Scientist: The target is large ribosomal subunit protein eL30 from Methanosphaerula palustris.

Target sequence: MDFNASLRKAIKTGDVLLGQNSTAECIKDGKAQMIVVAANCPSTYRTMLDEQNDVYVHTYEGSSMQLGKACGKPFMVSALAIVNAGESDIISLKRA

Starting antibody Fv, with heavy (HC) and light (LC) chains each numbered sequentially: VH: QVQLQESGPGLVKPSQTLSLTCSFSGFSLSTDSVAVGWIRQPSGKGLEWLAHIFWDDDKLYNPSLKSRLTISKDTSKNQVSLKITSVTAADTAVYFCARVDIETGSFDSWGQGTLVTVSS VL: DIQMTQSTSSLSASVGDRVTITCRASQSISSNLNWYQQKPGKAVKLLIYWANNLHSGVPSRFSGSGSGTDYTLTISSLQQEDFATYFCQQLFSQVATFGQGTKLEIK

Co-folded model of the target and the binder:
């Protein structure tokens, strides 16, 4: 799959929350289907995610600035939560 | 050619709601990966960012003003609107709208600005 | 929020001078720094994006440099039309912020 295209479709047609704080709140509410973290996301944050939930965490092959651009945003994105993938096939990564 | 133009009331009384409209051409907020932002400048002072609205309807606000700001878009009319509630003399400024380039985070095209004065 | 500081509020210079304007971010912004020119009665113009890239149509006498927290705008030989106010800006975080501006005046 083209990950950036699948992510953009999830943002357009689904429900995606951007940022470390929004992602953490989404997990606490039990709403996240999948999490994406940038390659340079702090390891302490990634460890916290793995220890506190069963939700699949995908590591994006790029920096937080590159992930921000993949989301169509000019600012850095270190983590994001997919609540609803909409028409995107991005959730298929969970089965790999 | 990208162009943006602000329109507003010119004069607003304290405690009222200030409504501004940005009309633009040369790009689309529904099909392009861009944003439109509002920036203001009080007389003799610097530039203060107010809000962005993105192609996907995501909205970001200046935290110090967030409770008073509402940004919206009408993509069929190529317009973005900003409302500021409960205005005071501190809201007297020239108000600009500008296109945000997603790649660079820069305001790459600006309107000429519209003066809004808050006076009793 | 990332604060942008332009410590010099005004500079006086003559046509032909080399001028440097500085901007400091309160934390590293990894060269995600833009420069603007403002003249009264005219639309604000983007000059430089990503610290050192000239925006289309901007004269080559303008250049930018810096990284991390410290950035500069340089005008190598001032022209009459360069007397204006100059602002730096970031949108590395979700909150856009500008420096206070540096007014360049004719000596």
């Amino acid at each position: 799959m083209d990950f950036n295209a699948s992510l953009r479709k999830a943002i357009k047609t689904g429900d995606v929350l951007l940022g470390q704080n929004s992602t953490a709140e989404c997990i606490k509410d039990g709403k996240a289907q999948m999490i994406v973290v940038a390659a340079n996301c702090p390891s302490t944050y990634r460890t916290m995610l793995d220890e506190q939930n069963d939700v699949y965490v995908h590591t994006y092959e790029g920096s937080s600035m590159q992930l921000g651009k993949a989301c169509g945003k000019p600012f850095m994105v270190s983590a994001l939560a997919i609540v609803n993938a909409g028409e995107s096939d991005i959730i298929s990564l969970k089965r790999a | 050619q990208v162009q943006l133009q602000e329109s507003g009331p010119g004069l607003v009384k304290p405690s009222q709601t200030l409504s501004l409209t940005c009309s633009f051409s040369g790009f689309s907020l529904s099909t392009d990966s861009v944003a439109v932002g509002w920036i203001r400048q009080p007389s003799g002072k610097g530039l203060e960012w107010l809000a962005h609205i993105f192609w996907d309807d995501d909205k970001l606000y200046n935290p110090s003003l967030k409770s008073r700001l509402t940004i919206s878009k009408d993509t069929s009319k190529n317009q973005v609107s900003l409302k500021i509630t409960s205005v005071t003399a501190a809201d007297t400024a020239v108000y600009f709208c500008a296109r945000v380039d997603i790649e660079t985070g820069s305001f790459d095209s600006w309107g000429q600005g519209t003066l809004v004065t808050v006076s009793s | 929020d990332i604060q942008m500081t332009q410590s010099t509020s005004s500079l006086s210079a003559s046509v032909g001078d080399r001028v440097t304007i500085t901007c400091r971010a309160s934390q590293s912004i990894s060269s995600n720094l833009n420069w603007y020119q403002q003249k009264p009665g005219k639309a604000v113009k983007l000059l430089i994006y990503w610290a050192n890239n000239l925006h289309s149509g901007v004269p080559s006498r303008f250049s930018g440099s810096g990284s991390g927290t410290d950035y500069t705008l340089t005008i190598s030989s001032l022209q009459q039309e360069d007397f204006a106010t100059y602002f730096c800006q970031q949108l590395f975080s979700q909150v856009a912020t500008f420096g206070q501006g540096t007014k360049l005046e004719i000596k």

Colleague: All structures and binding effects here are computed, not measured, and may be mistaken.

Scientist: The first trial pairs HC Ser33Glu with LC Ser93Thr. The HC serine hydrogen-bonds to target Arg8, and the LC serine grazes target Phe75. What is the net effect on binding?

Colleague: A predicted gain, so this becomes the baseline. HC Glu33 forms salt bridges with target Arg8 and Lys12, LC Thr93 brushes target Phe75 and Met76, and HC Glu103 stops packing against target Lys69. An acid probably suits that basic helix, though neither mutation is tested alone.

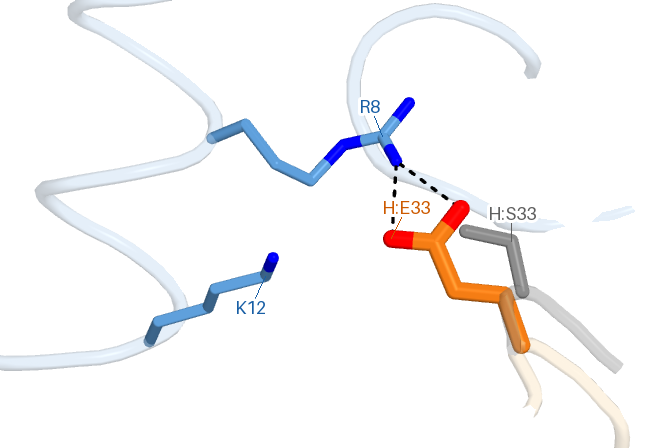
HC Ser33Glu beside target Arg8 and Lys12, with the old side chain gray, the new one orange and target residues blue. In every panel, a dashed line is a polar contact in that particular model; the text goes by what most predictions agree on, which may be fewer bonds.

Scientist: Take HC Ile102Ala, LC Asn32Lys and LC Gln94Glu. The isoleucine rests on target Gly72 and Lys73, the asparagine skims target Met65, and the glutamine meets target Phe75 and hydrogen-bonds to the target's Leu18 backbone. Up, down or flat?

Colleague: Sharply down in the prediction. No reliable pose emerges. Shortening the isoleucine may remove important packing, but the other mutations could share the blame.

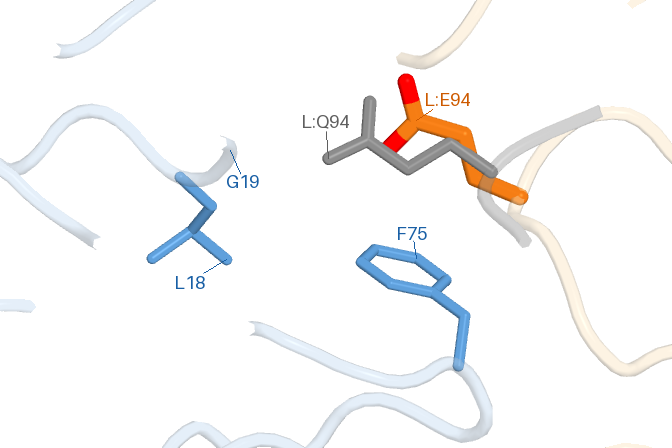
LC Gln94Glu, overlaid on the earlier pose, with target Leu18, Gly19 and Phe75.

Scientist: HC Ile102Leu alone changes that CDR-H3 contact with target Gly72 and Lys73. Is binding lower or higher?

Colleague: Predicted binding is much lower, and the antibody cannot be placed with confidence. Leucine is just as large and also hydrophobic, so this target loop probably favors isoleucine's particular branching.

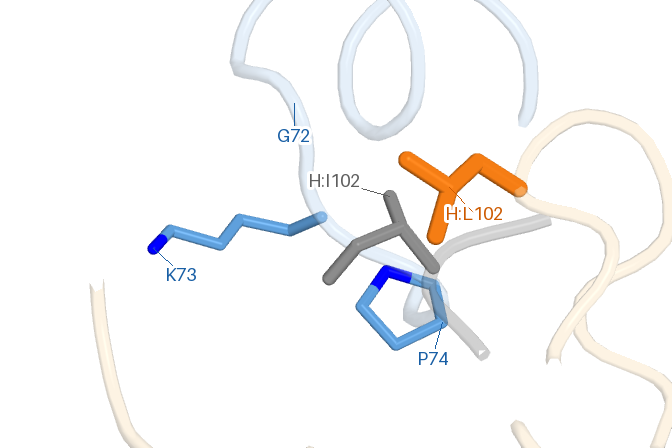
HC Ile102Leu with target Gly72, Lys73 and Pro74.

Scientist: In CDR-H2, HC Phe54 lies against target Lys73, Pro74 and Phe75. What does HC Phe54Gly mean for engagement?

Colleague: Far weaker engagement is expected. No dependable complex results, plausibly because glycine removes the whole aromatic surface and loosens the backbone.

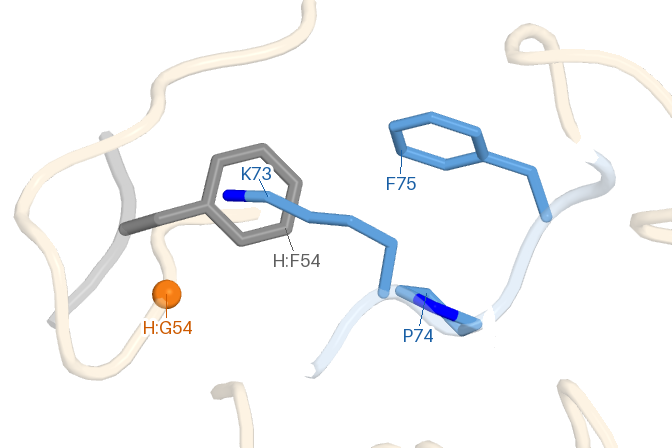
HC Phe54Gly with target Lys73, Pro74 and Phe75.

Scientist: LC Asn32Ser shortens the CDR-L1 residue that skims target Met65. An upgrade or a downgrade?

Colleague: A predicted upgrade, and the new baseline. The pose shifts: LC Ser32 and LC Ser30 meet target Met76, LC Trp50 reaches target Met65, and HC Val100 reaches target Pro74. HC Phe54 loses target Phe75, while HC Trp55 loses target Lys12 and its hydrogen bond to target Gly72. The smaller residue may let the LC settle closer.

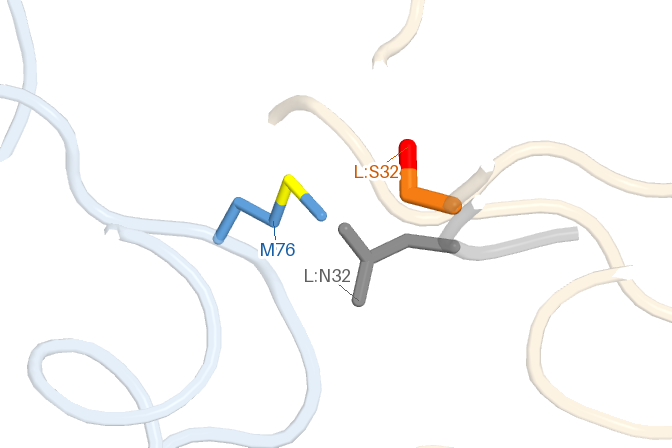
LC Asn32Ser with target Met76, the old binder overlaid on the new pose.

Scientist: Consider HC Phe107Tyr, LC Leu91Met and LC Gln94Glu. The phenylalanine has no lasting contact, the leucine shares a backbone hydrogen bond with target Met76, and the glutamine touches target Phe75. What is the net effect?

Colleague: A computed gain, and all three are kept. LC Met91 packs against target Pro74, while LC Phe92 takes over the backbone bond and LC Ser32 leaves target Met76. LC Glu94 retains target Phe75, and HC Tyr107 makes no steady contact. Flexible methionine may fit the loop better, but its contribution is not isolated.

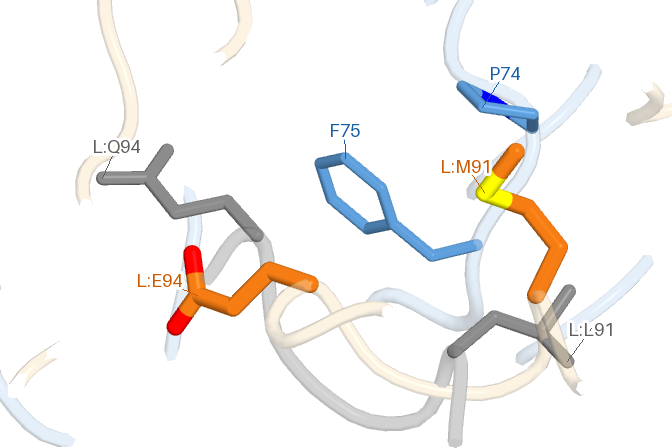
LC Leu91Met and LC Gln94Glu with target Pro74 and Phe75.

Scientist: HC Val100Ile enlarges a CDR-H3 residue touching target Pro74. Up, down or flat?

Colleague: Down, as modelled. Isoleucine touches the same proline, so the contacts do not explain the loss.

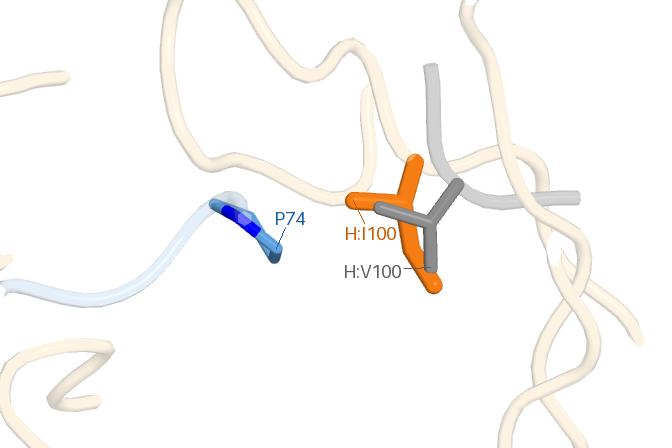
HC Val100Ile with target Pro74.

Scientist: HC Val100Trp replaces that same valine, alongside LC Phe92Met. The phenylalanine covers target Met65 and Met76, bonding to the latter's backbone. Is binding lower or higher?

Colleague: Far lower by prediction, with no trustworthy pose. Tryptophan may crowd target Pro74, or the target's methionines may need the lost ring.

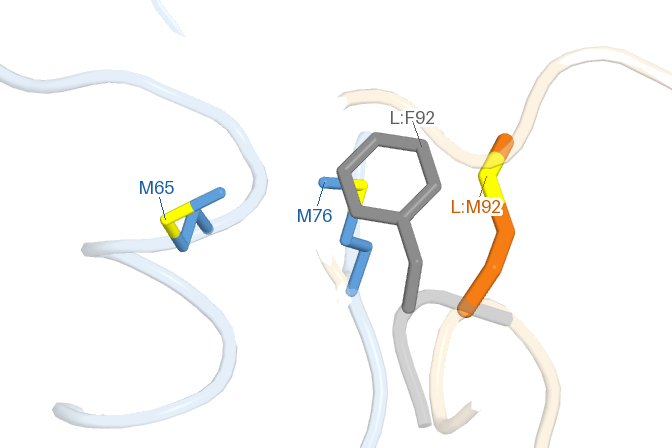
LC Phe92Met with target Met65 and Met76.

Scientist: LC Ser30, in CDR-L1, now has no persistent contact. What does LC Ser30Phe do to engagement?

Colleague: Essentially no change is expected, so the baseline stands. The ring finds no stable partner either.

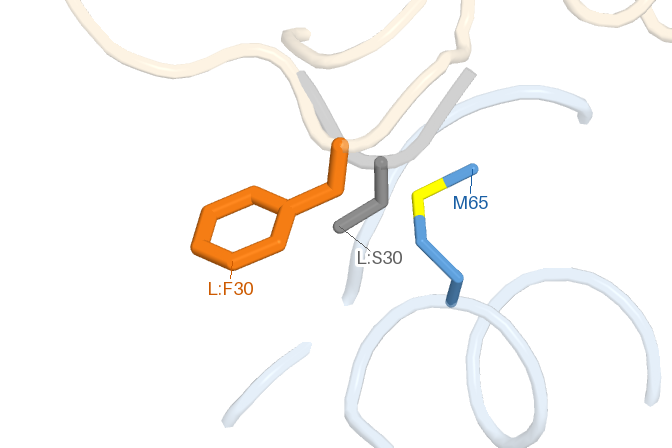
LC Ser30Phe with target Met65.

Scientist: HC Phe54Glu swaps the ring against target Lys73 and Pro74 for an acid. An upgrade or a downgrade?

Colleague: A large predicted downgrade. Glutamate packs against target Lys73 and forms a salt bridge with it, but loses target Pro74. A charge pair apparently cannot replace the aromatic packing.

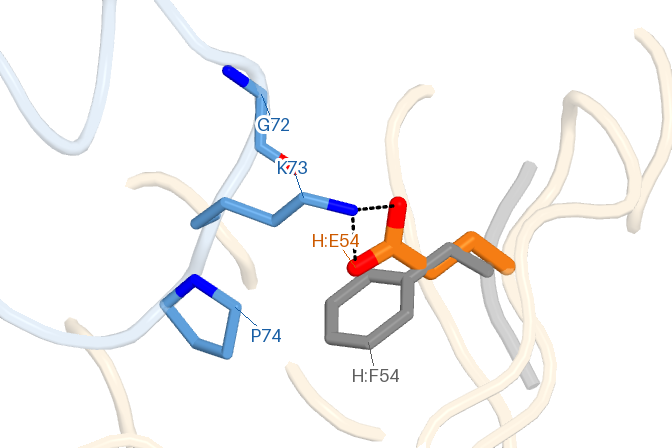
HC Phe54Glu with target Gly72, Lys73 and Pro74, the old binder overlaid on the new pose.

Scientist: Take HC Thr31Ser, HC Leu60Tyr and HC Glu103Asp. The threonine has no regular partner, the leucine touches target Phe75, and the glutamate grazes target Lys69. What is the net effect?

Colleague: A predicted gain, and all three enter the baseline. HC Tyr60 spans target Lys73 and Phe75, HC Asp103 forms a salt bridge with target Lys69, and HC Ser31 stays unengaged. HC Asp56 gains target Ile11, while HC Val100 loses target Pro74. Both the broader ring and the charge pair could help.

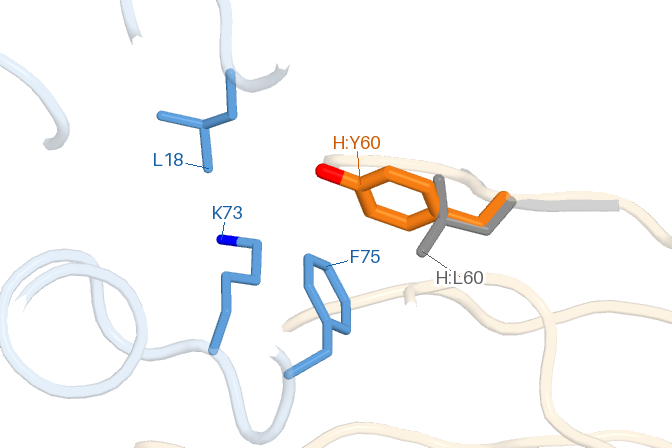
HC Leu60Tyr with target Leu18, Lys73 and Phe75.

Scientist: Now HC Asp58Trp, HC Ile102Leu and LC Glu94Met. The aspartate packs and pairs its charge with target Lys73, the isoleucine meets target Gly72 and Lys73, and the glutamate touches target Phe75. Up, down or flat?

Colleague: Steeply down in the prediction, without a reliable pose. HC Ile102Leu does that alone, so we learn little about the other two.

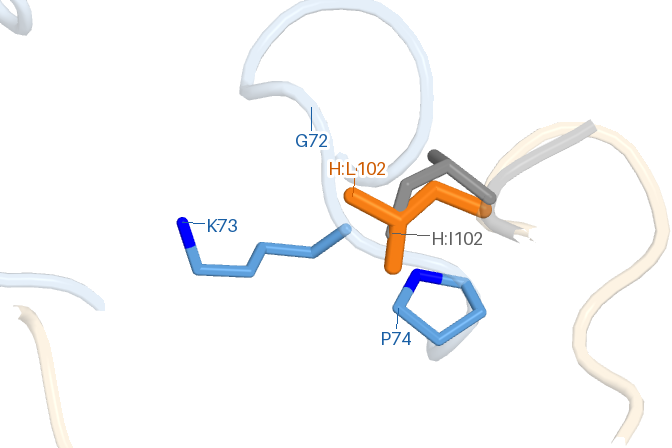
HC Ile102Leu, overlaid on the earlier pose, with target Gly72, Lys73 and Pro74.

Scientist: HC Ile102Lys changes that isoleucine again, and HC Gly105Tyr replaces a glycine just brushing target Pro74. Is binding lower or higher?

Colleague: Much lower, as computed, with no convincing placement. Lysine may be repelled by target Lys73, and tyrosine may lack room, but their effects cannot be separated.

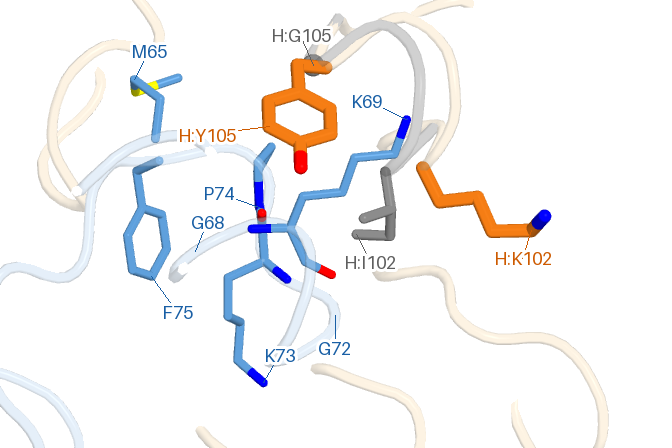
HC Gly105Tyr and HC Ile102Lys, overlaid on the earlier pose, with target residues including Gly72, Lys73 and Pro74.

Scientist: HC Glu33Thr, HC Asp58Tyr and HC Asp103Glu alter acids that form salt bridges with target Arg8, Lys73 and Lys69, respectively. What happens to engagement?

Colleague: Little change is predicted, and the baseline stays. HC Thr33 loses its bridge, while HC Glu103 keeps one. HC Tyr58 packs against target Leu18 and Lys73 and hydrogen-bonds to that leucine's backbone, perhaps offsetting the two lost bridges.

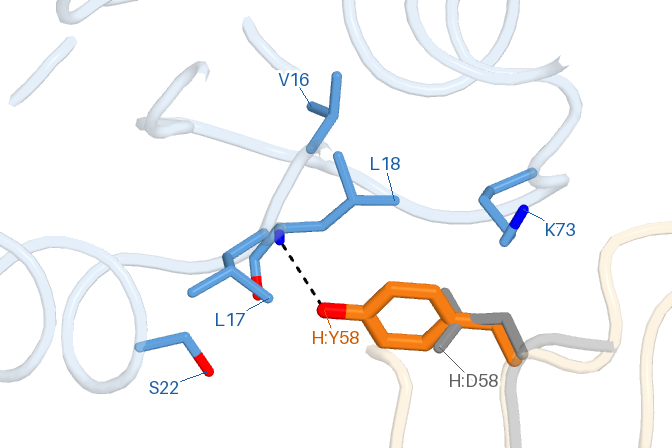
HC Asp58Tyr with target residues including Leu18 and Lys73.

Scientist: HC Asp58Glu alone lengthens the CDR-H2 acid paired with target Lys73. An upgrade or a downgrade?

Colleague: Neither: a predicted sideways move, which is not kept. Packing against the lysine survives without the salt bridge, suggesting that bridge adds little.

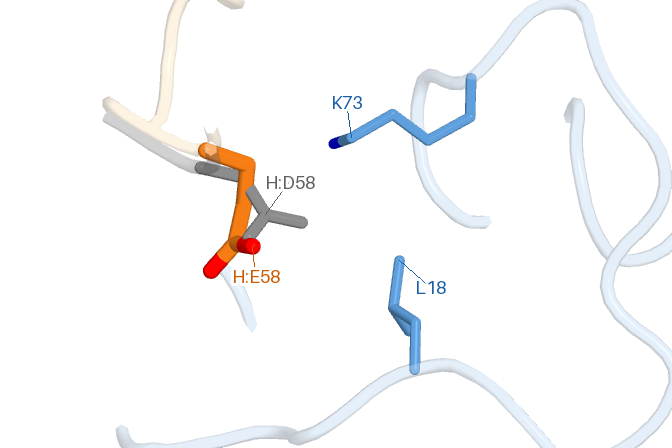
HC Asp58Glu with target Leu18 and Lys73.

Scientist: HC Asp103Gln neutralizes the CDR-H3 partner of target Lys69. Up, down or flat?

Colleague: Flat, as modelled, so aspartate stays. Glutamine only grazes the lysine, so this bridge also seems dispensable.

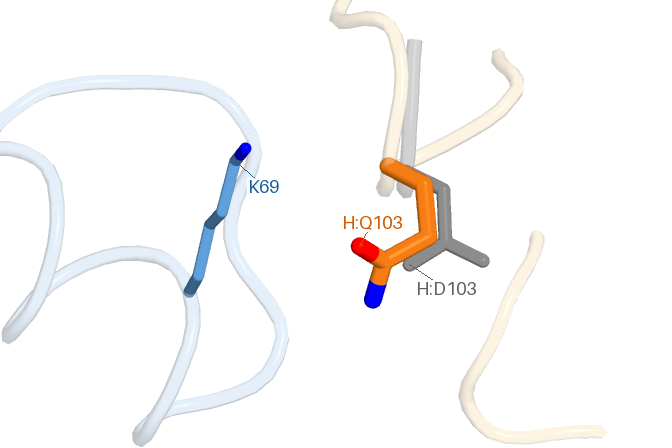
HC Asp103Gln with target Lys69.

Scientist: HC Phe54Ser puts a small polar residue where the ring now meets target Lys73, Pro74 and Phe75. Is binding lower or higher?

Colleague: Predicted binding is far lower. Serine scarcely reaches target Lys73. HC Asp56 loses target Ile11, LC Phe92 loses target Met65, and HC Asp103 trades its bridge to target Lys69 for a backbone hydrogen bond. HC Val100 and LC Ser30 regain target Pro74 and Met76, respectively, apparently too little to replace the ring.

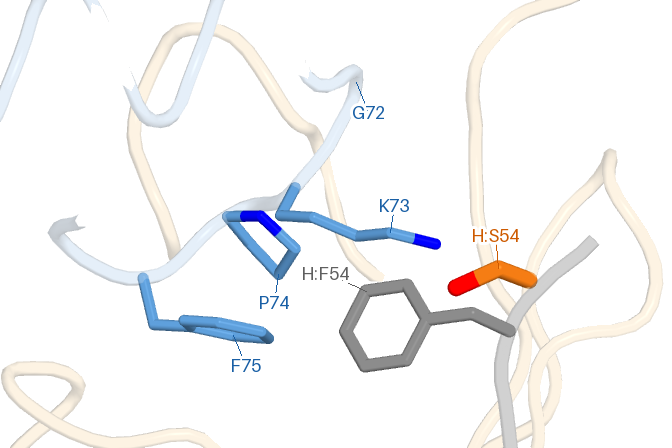
HC Phe54Ser with target Gly72, Lys73, Pro74 and Phe75.

Scientist: Which design is best overall?

Colleague: The baseline carrying HC Thr31Ser, Ser33Glu, Leu60Tyr, Glu103Asp and Phe107Tyr, with LC Asn32Ser, Leu91Met, Ser93Thr and Gln94Glu. It is predicted to be far better than the start, with a confidently modelled interface.

Its sequence: VH: QVQLQESGPGLVKPSQTLSLTCSFSGFSLSSDEVAVGWIRQPSGKGLEWLAHIFWDDDKYYNPSLKSRLTISKDTSKNQVSLKITSVTAADTAVYFCARVDIDTGSYDSWGQGTLVTVSS VL: DIQMTQSTSSLSASVGDRVTITCRASQSISSSLNWYQQKPGKAVKLLIYWANNLHSGVPSRFSGSGSGTDYTLTISSLQQEDFATYFCQQMFTEVATFGQGTKLEIK

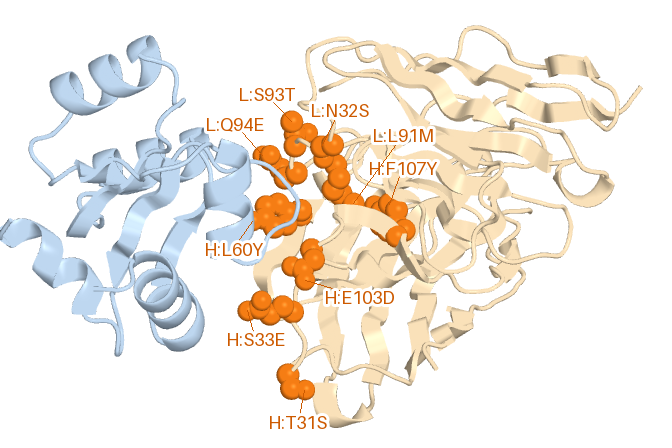
The final complex, with the target pale blue, the binder pale orange and side chains that differ from the start as orange spheres.

Scientist: What does this target want from a binder?

Colleague: The predictions favor closely fitted hydrophobic packing along the target loop from Gly72 to Met76, above all an aromatic ring at HC 54 and isoleucine at HC 102. HC Trp55, HC Tyr60, LC Met91 and LC Phe92 extend that surface, though none is tested alone, and a small serine is preferred to asparagine at LC 32.

Acids at HC 33, 56, 58 and 103 complement target Arg8, Lys73 and Lys69, but the bridges from HC 58 and 103 each appear expendable. The predictions argue against enlarging HC Val100, reshaping HC Ile102, or trading HC Phe54 for a small or acidic residue, even one that gains a salt bridge.